Recognition of a bacterial alpha/beta hydrolase by an antibody Fv

The target, a bacterial alpha/beta hydrolase: MKVIFSHGRESGPWGTKIRYLADIAEEMGCQIKSIDYSETLDPERRVEMLLEAMPEDDPEVLLVGSSMGGYVSLVAALQHPVKGVFLLAPAVAMPGYKVQEYPVTCPVTCVHGWQDEIIPAENVLNFAKQLNITLHLIPGDHRLNDSLKAVGVLFRQFLFERLTDHRA

The starting Fv: VH: EVQLVQSGAEVKKPGESLKISCKGSGYTFTNYWLGWVRQMPGKGLEWMGMIYPYSSKAYYSEKFKVQVTISADKSISTAYLQWSSLKASDTAMYYCARPLSDETQILAYWGQGTLVTVSS VL: DIVMTQTPLSLSVTPGQPASISCRSSQSLQFDFGIDYLHWYLQKPGQSPQLLIYEASKRFSGVPDRFSGSGSGTDFTLKISRVEAEDVGVYYCMQGVQPSKTFGQGTKVEIK

Modelled complex:
């Protein structure tokens, strides 16, 4: 199983959050990749970059996206088969982003902070309700760095479920 | 405590090469962007570019893209700004700066500056 | 590149009085959920720049609450409710909405 990480608008591919989750994925036997999107701030170009980096005709991929990277992961999952998507404070229903609906058929888990002042919890609640997906609302701001242990527990559970699911 | 310590002042002649340094401590050096800012004597601040030390991938303002090289040595938590051939117009104060967090490019922690003087 | 224009370029203030600095951008600095990628810096005489305000209105840690930022899109204002002697220096706005960042020309604040 390959896990592909997509960072946020201004972060890099190996910030604290991604490095922490990548270590968990490696411990669980996954191959990891974190894409460096820093050449562009355009979310639509970043979707193209993710699709170009995905293995052709291989659905044994999990996507992990934070903020803008959450949008990028969701949109890519509409166009390439994946086994699941794990979202951290995803930039869903954002003004000016091209794709506003995300009818993905793979399992999706979303983690969002109650104190997120950038992406209102209401946007994520509406998103999760429309798609009938798992949403965890936890204490934390948009970056979730103060709740990283809790995010790690949820990510381990997500990985376990994806790695043991034979119904693809 | 986050600290950025820059190399000492330089006095150079036109045509000489130069490499100045910025050593980061008190944080995980490879997790954060590191930016360079120029201030010519009596002038304002100019953003030159930034580097992601983990990958050594550097990004430049169009003005500085061919004038300088930004690099890093992550084994010693040090970034560099380098000229192959200095000009008198390179006389300036040069600052390095680290962002507020590893998820932003908002320059928040600044080195003390390195004064570079280029004169014949 | 986005051009950042500050007004005034110089400001002379009586101690204890308010000060106001304007910053205009050639393009909108707003992205995402109305986040304005506009930051304010102070450079005191002989010192490195220091961050005051980020994302138009958020005070950086340790910055006194007499400093406030406002505005959106292309027009931004930094206000000092009561200028003190330690507030002397050059104030810069900077845009972060593009990969290549740009500063304004600076506003020098002096005490009368």
């Amino acid at each position: 199983m390959k896990v592909i990480f997509s960072h946020g608008r201004e972060s890099g591919p190996w910030g604290t959050k991604i490095r922490y989750l990548a270590d968990i994925a490696e411990e669980m036997g996954c191959q990891i990749k974190s894409i460096d999107y820093s050449e562009t701030l355009d979310p639509e170009r970043r979707v193209e970059m993710l699709l170009e980096a995905m293995p052709e005709d291989d659905p044994e991929v999990l996507l992990v996206g934070s903020s803008m990277g959450g949008y990028v992961s969701l949109v890519a999952a509409l166009q390439h088969p994946v086994k699941g998507v794990f979202l951290l404070a995803p930039a869903v229903a954002m003004p000016g982003y091209k794709v506003q609906e995300y009818p993905v058929t793979c399992p999706v888990t979303c983690v969002h902070g109650w104190q997120d002042e950038i992406i209102p919890a209401e946007n994520v609640l509406n998103f999760a309700k429309q798609l009938n997906i798992t949403l965890h609302l936890i204490p934390g701001d948009h970056r979730l760095n103060d709740s990283l242990k809790a995010v790690g527990v949820l990510f381990r559970q997500f990985l376990f479920e994806r790695l043991t699911d034979h119904r693809a | 405590e986050v600290q950025l310590v820059q190399s000492g002042a330089e006095v150079k002649k036109p045509g000489e090469s130069l490499k100045i340094s910025c050593k980061g401590s008190g944080y995980t050096f490879t997790n954060y962007w590191l930016g360079w800012v120029r201030q010519m004597p009596g002038k304002g601040l100019e953003w030159m570019g930034m580097i992601y030390p983990y990958s050594s991938k550097a990004y430049y303002s169009e003005k500085f893209k061919v004038q300088v090289t930004i690099s890093a040595d992550k084994s010693i938590s040090t970034a560099y700004l380098q000229w192959s051939s200095l000009k008198a117009s390179d006389t300036a104060m040069y600052y390095c700066a680290r962002p507020l967090s590893d998820e932003t490019q908002i320059l928040a922690y600044w080195g003390q500056g390195t004064l570079v003087t280029v004169s014949s | 590149d986005i051009v950042m224009t500050q007004t005034p370029l110089s400001l002379s203030v009586t101690p204890g009085q308010p000060a106001s600095i304007s910053c205009r951008s050639s393009q909108s600095l707003q992205f995402d959920f109305g986040i304005d990628y506009l930051h304010w810096y102070l450079q005191k005489p002989g010192q490195s720049p220091q961050l005051l305000i980020y994302e138009a209105s958020k005070r950086f840690s340790g910055v006194p609450d007499r400093f406030s930022g406002s505005g959106s899109g292309t027009d931004f204002t930094l206000k000092i409710s009561r200028v003190e002697a330690e507030d002397v220096g050059v104030y810069y706005c900077m845009q972060g909405v593009q990969p290549s960042k740009t500063f304004g020309q600076g506003t020098k604040v002096e005490i009368k």

The site comprised the target's Arg9–Gly15 loop, the adjoining helical residues Thr16, Lys17 and Arg19, the Asp36–Leu41 stretch, Arg143, and a largely nonpolar patch including Met68, Met94, Pro95, Tyr97 and Ile118. Below, binder residues are marked HC (heavy chain) or LC (light chain) and numbered sequentially along each chain; unmarked residues are the target's. All structures and outcomes were computed predictions, untested by experiment.

1. HC E103R and LC V97T were made in the starting design, the first lead. HC Glu103 had formed salt bridges with Lys17 and Arg143, and the LC Val97 backbone had hydrogen-bonded to Arg9. With these substitutions, the modelled complex seemed far more loosely bound. No reliable binding geometry emerged. Repulsion between positive charges was a plausible cause, although neither substitution was tested alone.

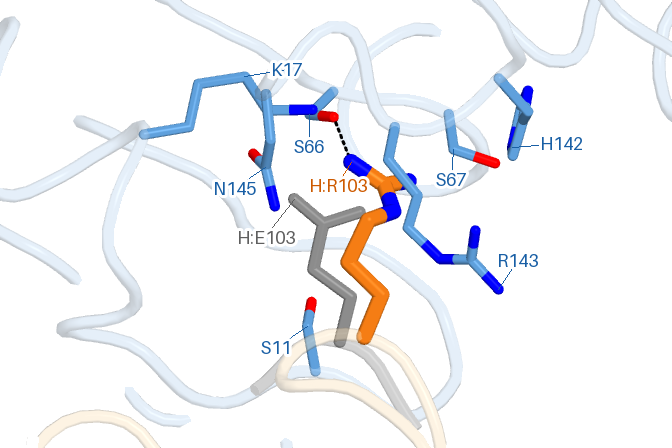
HC E103R with target Ser11, Lys17 and Arg143 (old side chain gray, new orange, target residues blue). Dashes in these pictures mark polar contacts in a single prediction; the description keeps to bonds found in a majority of the models.

2. HC Y59T, HC E103L and LC G96Y altered a ring lying against Ser38 and Glu39, the same salt-bridging glutamate, and a glycine grazing Arg9 and Glu10. Introducing them brought no appreciable shift in predicted binding. HC Leu103 rested against Arg143 and LC Tyr96 against Glu10 and Leu41, while HC Thr59 scarcely reached Ser38. The glutamate's charge thus appeared dispensable, at least alongside new packing.

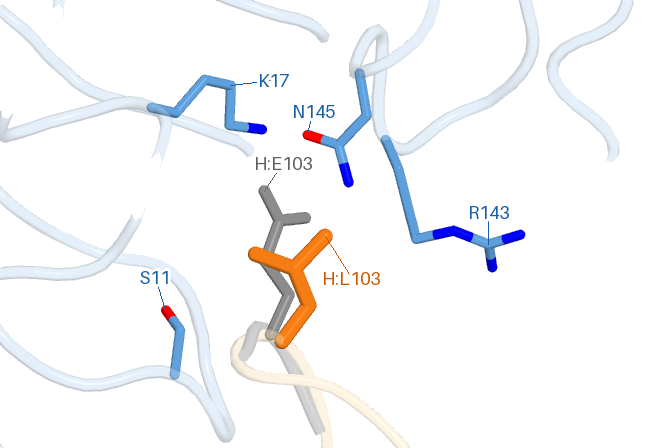
HC E103L with target Lys17 and Arg143.

3. HC S55T and LC F33Y replaced a serine brushing Asp36 and a phenylalanine packed against Met94, Pro95 and Ile118–Pro120. Our model estimated that the pair boosted binding, and this variant became the current lead. HC Thr55 lightly touched Pro13 and Asp36, while LC Tyr33 kept only Met94 and Pro95. These contacts did not explain the gain.

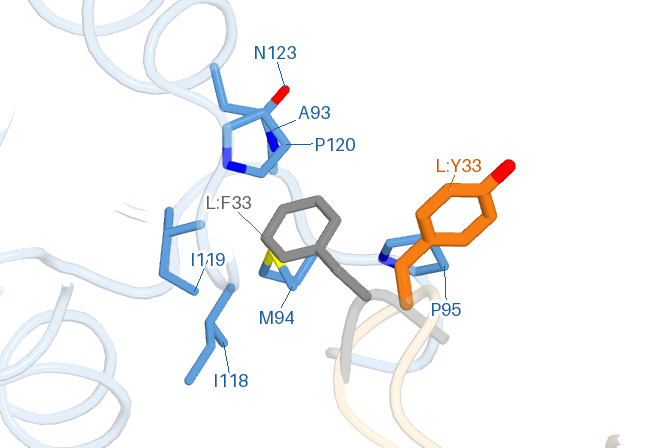
LC F33Y with target Met94, Pro95 and Ile118.

4. HC T55W enlarged the threonine near Pro13 and Asp36, and HC D102G removed an aspartate hydrogen-bonded to the side chain and backbone of Thr16. The variant was expected to bind far less tightly than the current lead. It could not be placed confidently on the target. Lost hydrogen bonds, a more flexible loop or crowding by tryptophan could each have contributed.

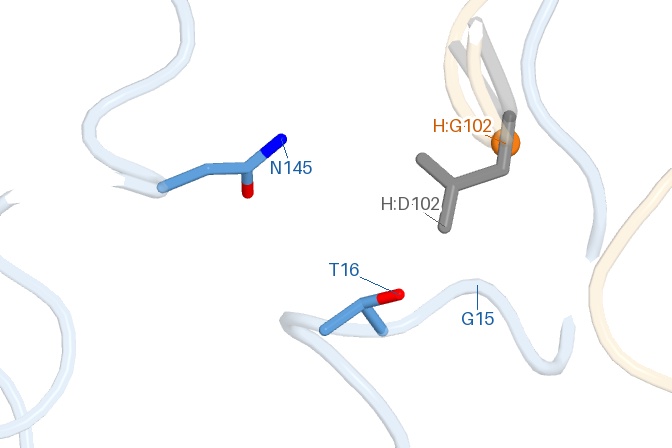
HC D102G with target Gly15, Thr16 and Asn145.

5. LC Y33H and LC I35L changed the tyrosine on Met94 and Pro95 and the isoleucine on Ile118. Relative to the current lead, predicted affinity was neither raised nor lowered, and the lead stood. LC His33 met Met94 and Ile118, LC Leu35 made no lasting contact, and LC Asp32 gained packing against Tyr97. Gains and losses may have cancelled.

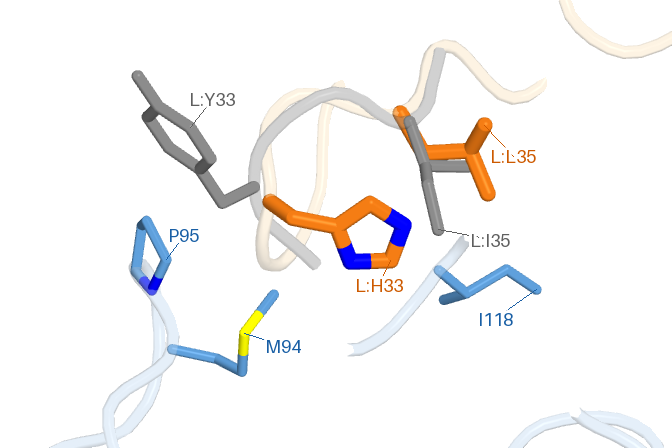
LC Y33H and I35L with target Met94, Pro95 and Ile118.

6. HC Y52K was paired with HC Y59F. HC Tyr52 had covered Gly12, Pro13 and Trp14 and hydrogen-bonded to the backbone of Trp14 and Gly15; HC Tyr59 had lain against Ser38 and Glu39. In this variant, predicted recognition was far poorer. HC Phe59 preserved its packing, but HC Lys52 only skimmed Ser11 and Gly12, suggesting that a flexible cation suited this uncharged stretch badly.

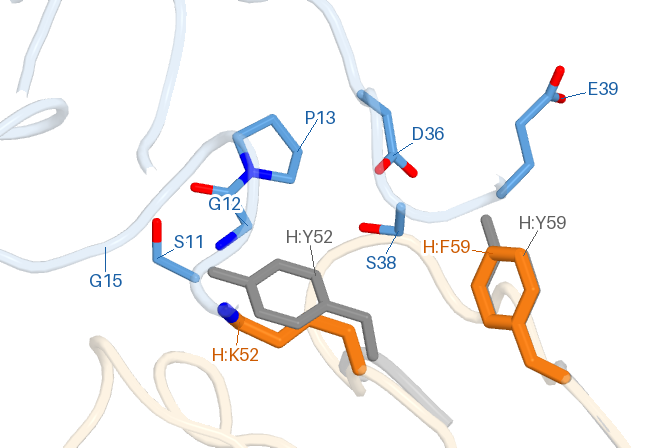
HC Y52K and Y59F with target Gly12, Pro13, Ser38 and Glu39.

7. LC Q98E and LC P99V replaced a glutamine grazing Arg9 and Leu41 and a proline resting on Leu41. With both, the modelled complex seemed more tightly bound, and the variant became the current lead. LC Val99 packed against Thr40 as well as Leu41, LC Glu98 remained marginal, and LC Phe31 left Met68. The valine's broader contact may have helped, though its effect was not isolated.

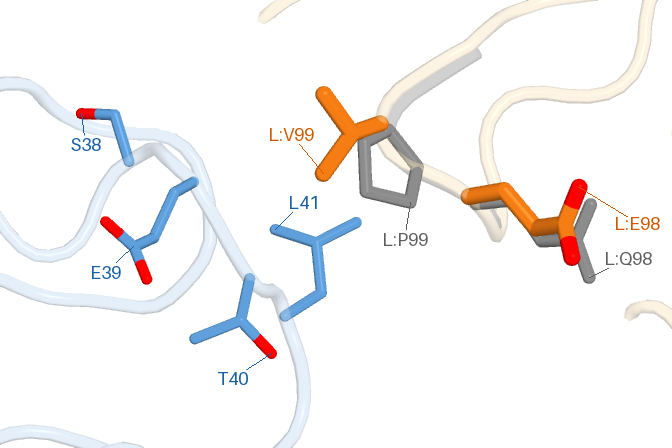
LC P99V and Q98E with target Thr40 and Leu41.

8. HC W33K and HC I106H replaced a tryptophan that hydrogen-bonded to the Glu10 backbone and leaned on Ser38, and an isoleucine just reaching Glu10. Introducing them brought a steep decline in predicted binding. HC Lys33 hydrogen-bonded to Ser38 and the Ser11 backbone, HC His106 found no stable partner, and LC Glu55 came near the like-charged Glu10. The new bonds perhaps could not replace aromatic packing.

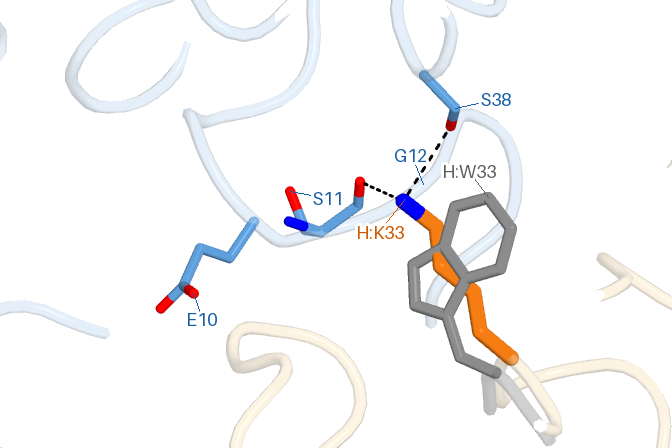
HC W33K with target Glu10, Ser11 and Ser38.

9. HC N31Y, Y52A and Y54Q changed an asparagine hydrogen-bonded to Thr16 and Arg19, the tyrosine on Gly12–Gly15, and a tyrosine against Trp14 and Arg19. Our model estimated that they greatly diminished binding. HC Tyr31 offered packing in place of hydrogen bonds, HC Ala52 lost contact, and HC Gln54 kept only Trp14. Weakening several neighboring contacts at once probably accounted for the loss.

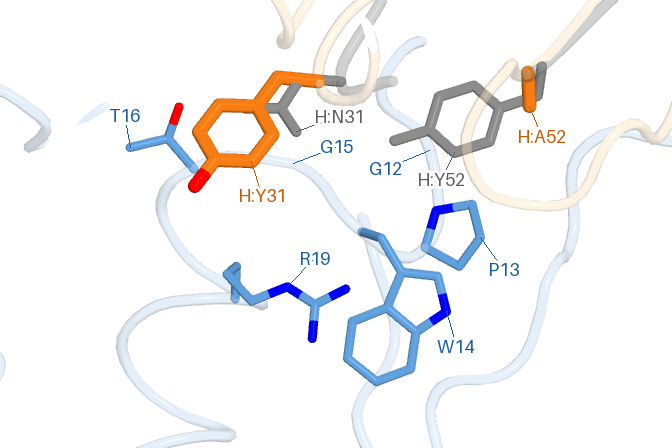
HC N31Y and Y52A with target Pro13, Trp14, Thr16 and Arg19.

10. HC T55N, HC S101Q and LC Y37W altered a threonine skirting Pro13, Trp14 and Asp36, a serine brushing Arg143, and a tyrosine against Arg9 and Glu10. The variant was expected to bind less tightly than the current lead. HC Asn55 and HC Gln101 nevertheless hydrogen-bonded to Asp36 and Arg143, respectively, and LC Trp37 kept its partners. Packing lost elsewhere, at Tyr97 and Leu41, may have outweighed the polar gains.

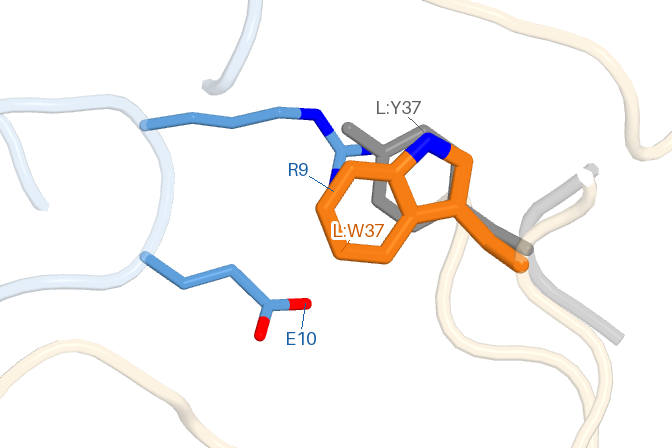
LC Y37W with target Arg9 and Glu10.

11. HC N31D and Q105W replaced the asparagine bonded to Thr16 and Arg19 and a glutamine that packed and hydrogen-bonded with Glu10. Relative to the current lead, computed affinity was lowered. HC Asp31 formed a salt bridge with Arg19, and HC Trp105 retained Glu10 while adding Leu41. The cost possibly lay elsewhere, since HC Thr30 released Arg19 and LC Phe31 left Tyr97.

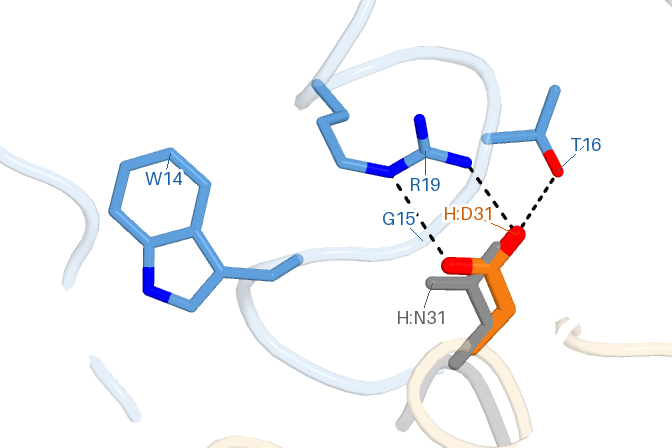
HC N31D with target Thr16 and Arg19.

12. HC N31D was next paired with HC Y52N, changing the partner of Thr16 and Arg19 and the ring on Gly12–Gly15. In this variant, predicted recognition was essentially intact, and the current lead was kept. HC Asp31 again paired with Arg19, HC Asn52 hardly reached Gly12 and Pro13, and HC Thr55 settled against Pro13. The tyrosine was therefore replaceable here, perhaps because these new contacts compensated.

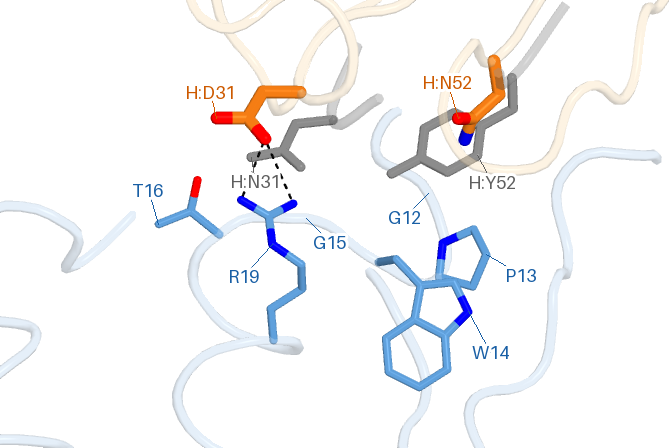
HC Y52N and N31D with target Gly12, Pro13, Thr16 and Arg19.

13. HC T55G and Q105W replaced the threonine bordering Pro13, Trp14 and Asp36 and the glutamine on Glu10. With them, the modelled complex seemed more loosely bound. HC Gly55 made no persistent contact, and HC Trp105 again engaged Glu10 and Leu41. The decline shared with variant 11 cast suspicion on the tryptophan, although its contacts did not show why.

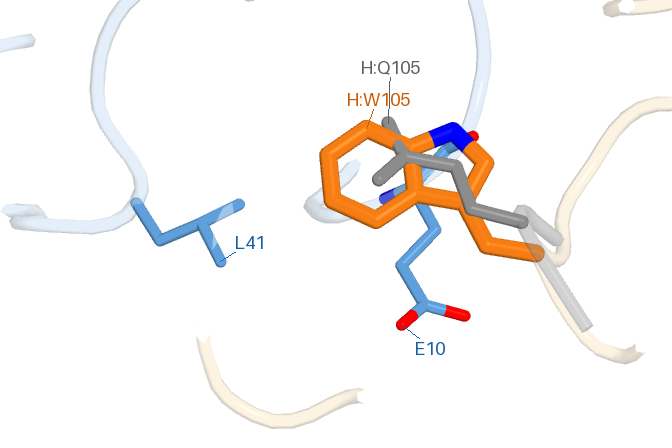
HC Q105W with target Glu10 and Leu41.

14. HC W33M, HC D102N and LC Y37A changed the tryptophan on Glu10 and Ser38, the aspartate bonded to Thr16, and the tyrosine on Arg9 and Glu10. Introducing them brought a large decline in predicted binding. The model found no dependable arrangement of the complex. Stripping aromatic support from Glu10 and neutralizing the aspartate were both plausible causes.

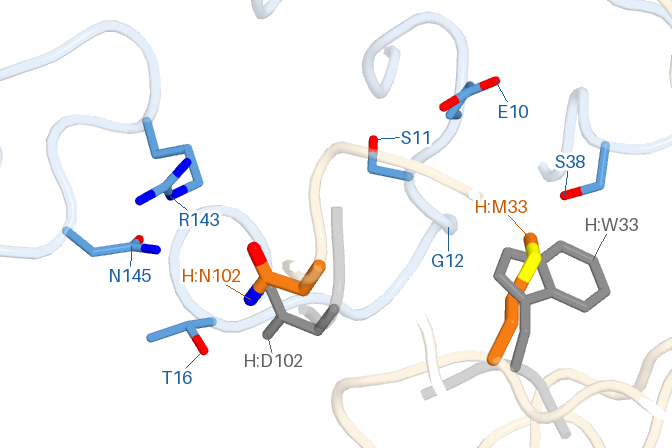
HC D102N and W33M with target Glu10, Thr16 and Ser38.

15. HC Y54T, Y59W and D102K altered the ring on Trp14 and Arg19, the ring on Ser38 and Glu39, and the aspartate on Thr16. Our model estimated that they sharply diminished binding. HC Thr54 kept only Trp14, HC Trp59 preserved its packing, and HC Lys102 bonded to Thr16 but no longer to its backbone. Charge reversal near Lys17 and Arg143 may also have been costly.

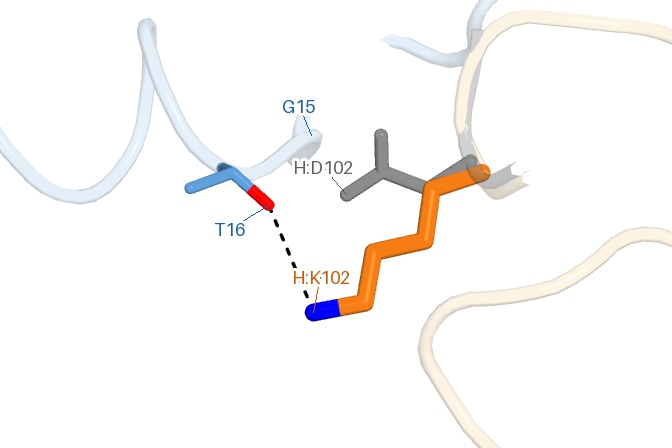
HC D102K with target Gly15 and Thr16.

16. HC S56V, HC S101N and LC V99L replaced a serine without regular target contact, the serine brushing Arg143, and the valine on Thr40 and Leu41. The variant was expected to bind more tightly than the current lead, and succeeded it. HC Asn101 packed against Arg143, LC Leu99 shifted to Glu39, and HC Val56 stayed unengaged. Longer side chains may have fitted better, but no single substitution could be credited.

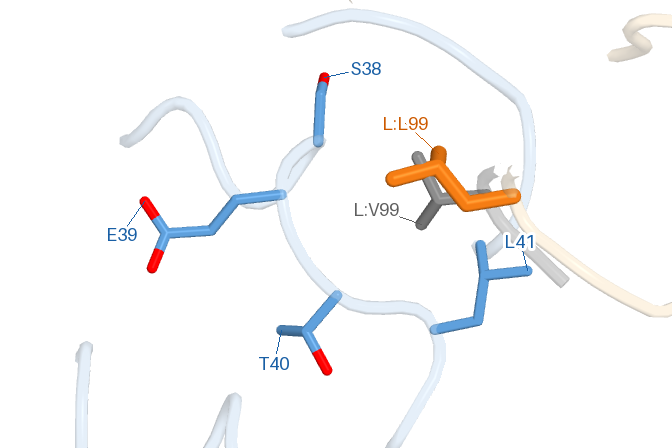
LC V99L with target Glu39, Thr40 and Leu41.

17. HC N31H, HC Y52L and LC Y33I changed the asparagine on Gly15, Thr16 and Arg19, the tyrosine on Gly12–Gly15, and the tyrosine on Met94 and Pro95. Relative to the current lead, predicted affinity was lowered. HC His31 bonded to the Trp14 backbone instead of Thr16 and Arg19, HC Leu52 merely grazed the loop, and LC Ile33 kept its partners. Lost HC hydrogen bonds seemed the likeliest cause.

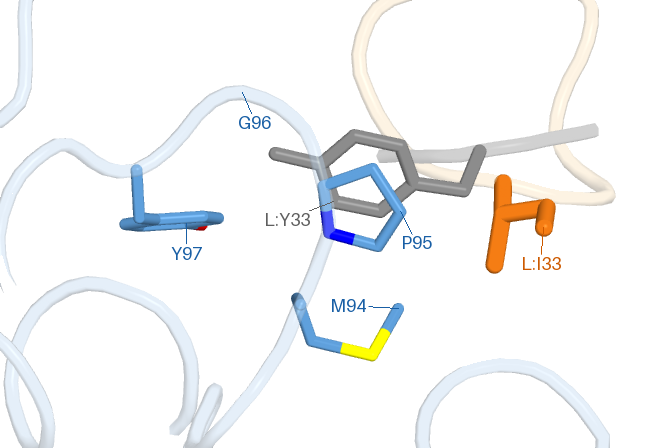
LC Y33I with target Met94 and Pro95.

Variant 16 was the best overall, with a confidently modelled interface and far better predicted binding than the start. It carried HC S55T, S56V and S101N and LC F33Y, Q98E and P99L.

Its sequence: VH: EVQLVQSGAEVKKPGESLKISCKGSGYTFTNYWLGWVRQMPGKGLEWMGMIYPYTVKAYYSEKFKVQVTISADKSISTAYLQWSSLKASDTAMYYCARPLNDETQILAYWGQGTLVTVSS VL: DIVMTQTPLSLSVTPGQPASISCRSSQSLQFDYGIDYLHWYLQKPGQSPQLLIYEASKRFSGVPDRFSGSGSGTDFTLKISRVEAEDVGVYYCMQGVELSKTFGQGTKVEIK

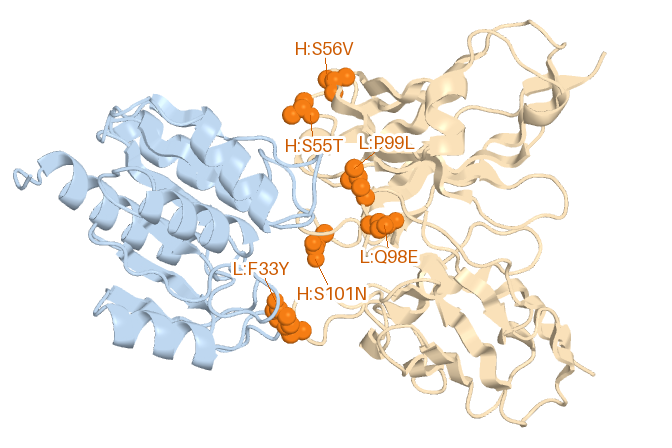
The final complex, with the target pale blue, the binder pale orange and side chains differing from the start as orange spheres.

The predictions favored a binder that held Arg9 and Glu10 with aromatic HC Trp33 and LC Tyr37 and polar HC Gln105, and offered Thr16 and Arg19 compact hydrogen-bonding groups such as HC Asn31 and HC Asp102. Tyrosines at HC 52 and 54 suited the surface around Trp14, although asparagine at HC 52 was tolerated alongside HC Asp31. LC Phe31, Tyr33 and Ile35 covered the nonpolar patch. Gains came from combinations of modest changes, including threonine at HC 55, asparagine at HC 101 and a branched aliphatic residue at LC 99.

The predictions argued against positive charge at HC 33, 52, 102 or 103, tryptophan at HC 105, and replacing HC Asp102, with the caveat that these substitutions were only tested alongside others. Extra hydrogen bonds or salt bridges did not reliably improve predicted binding when existing contacts were given up.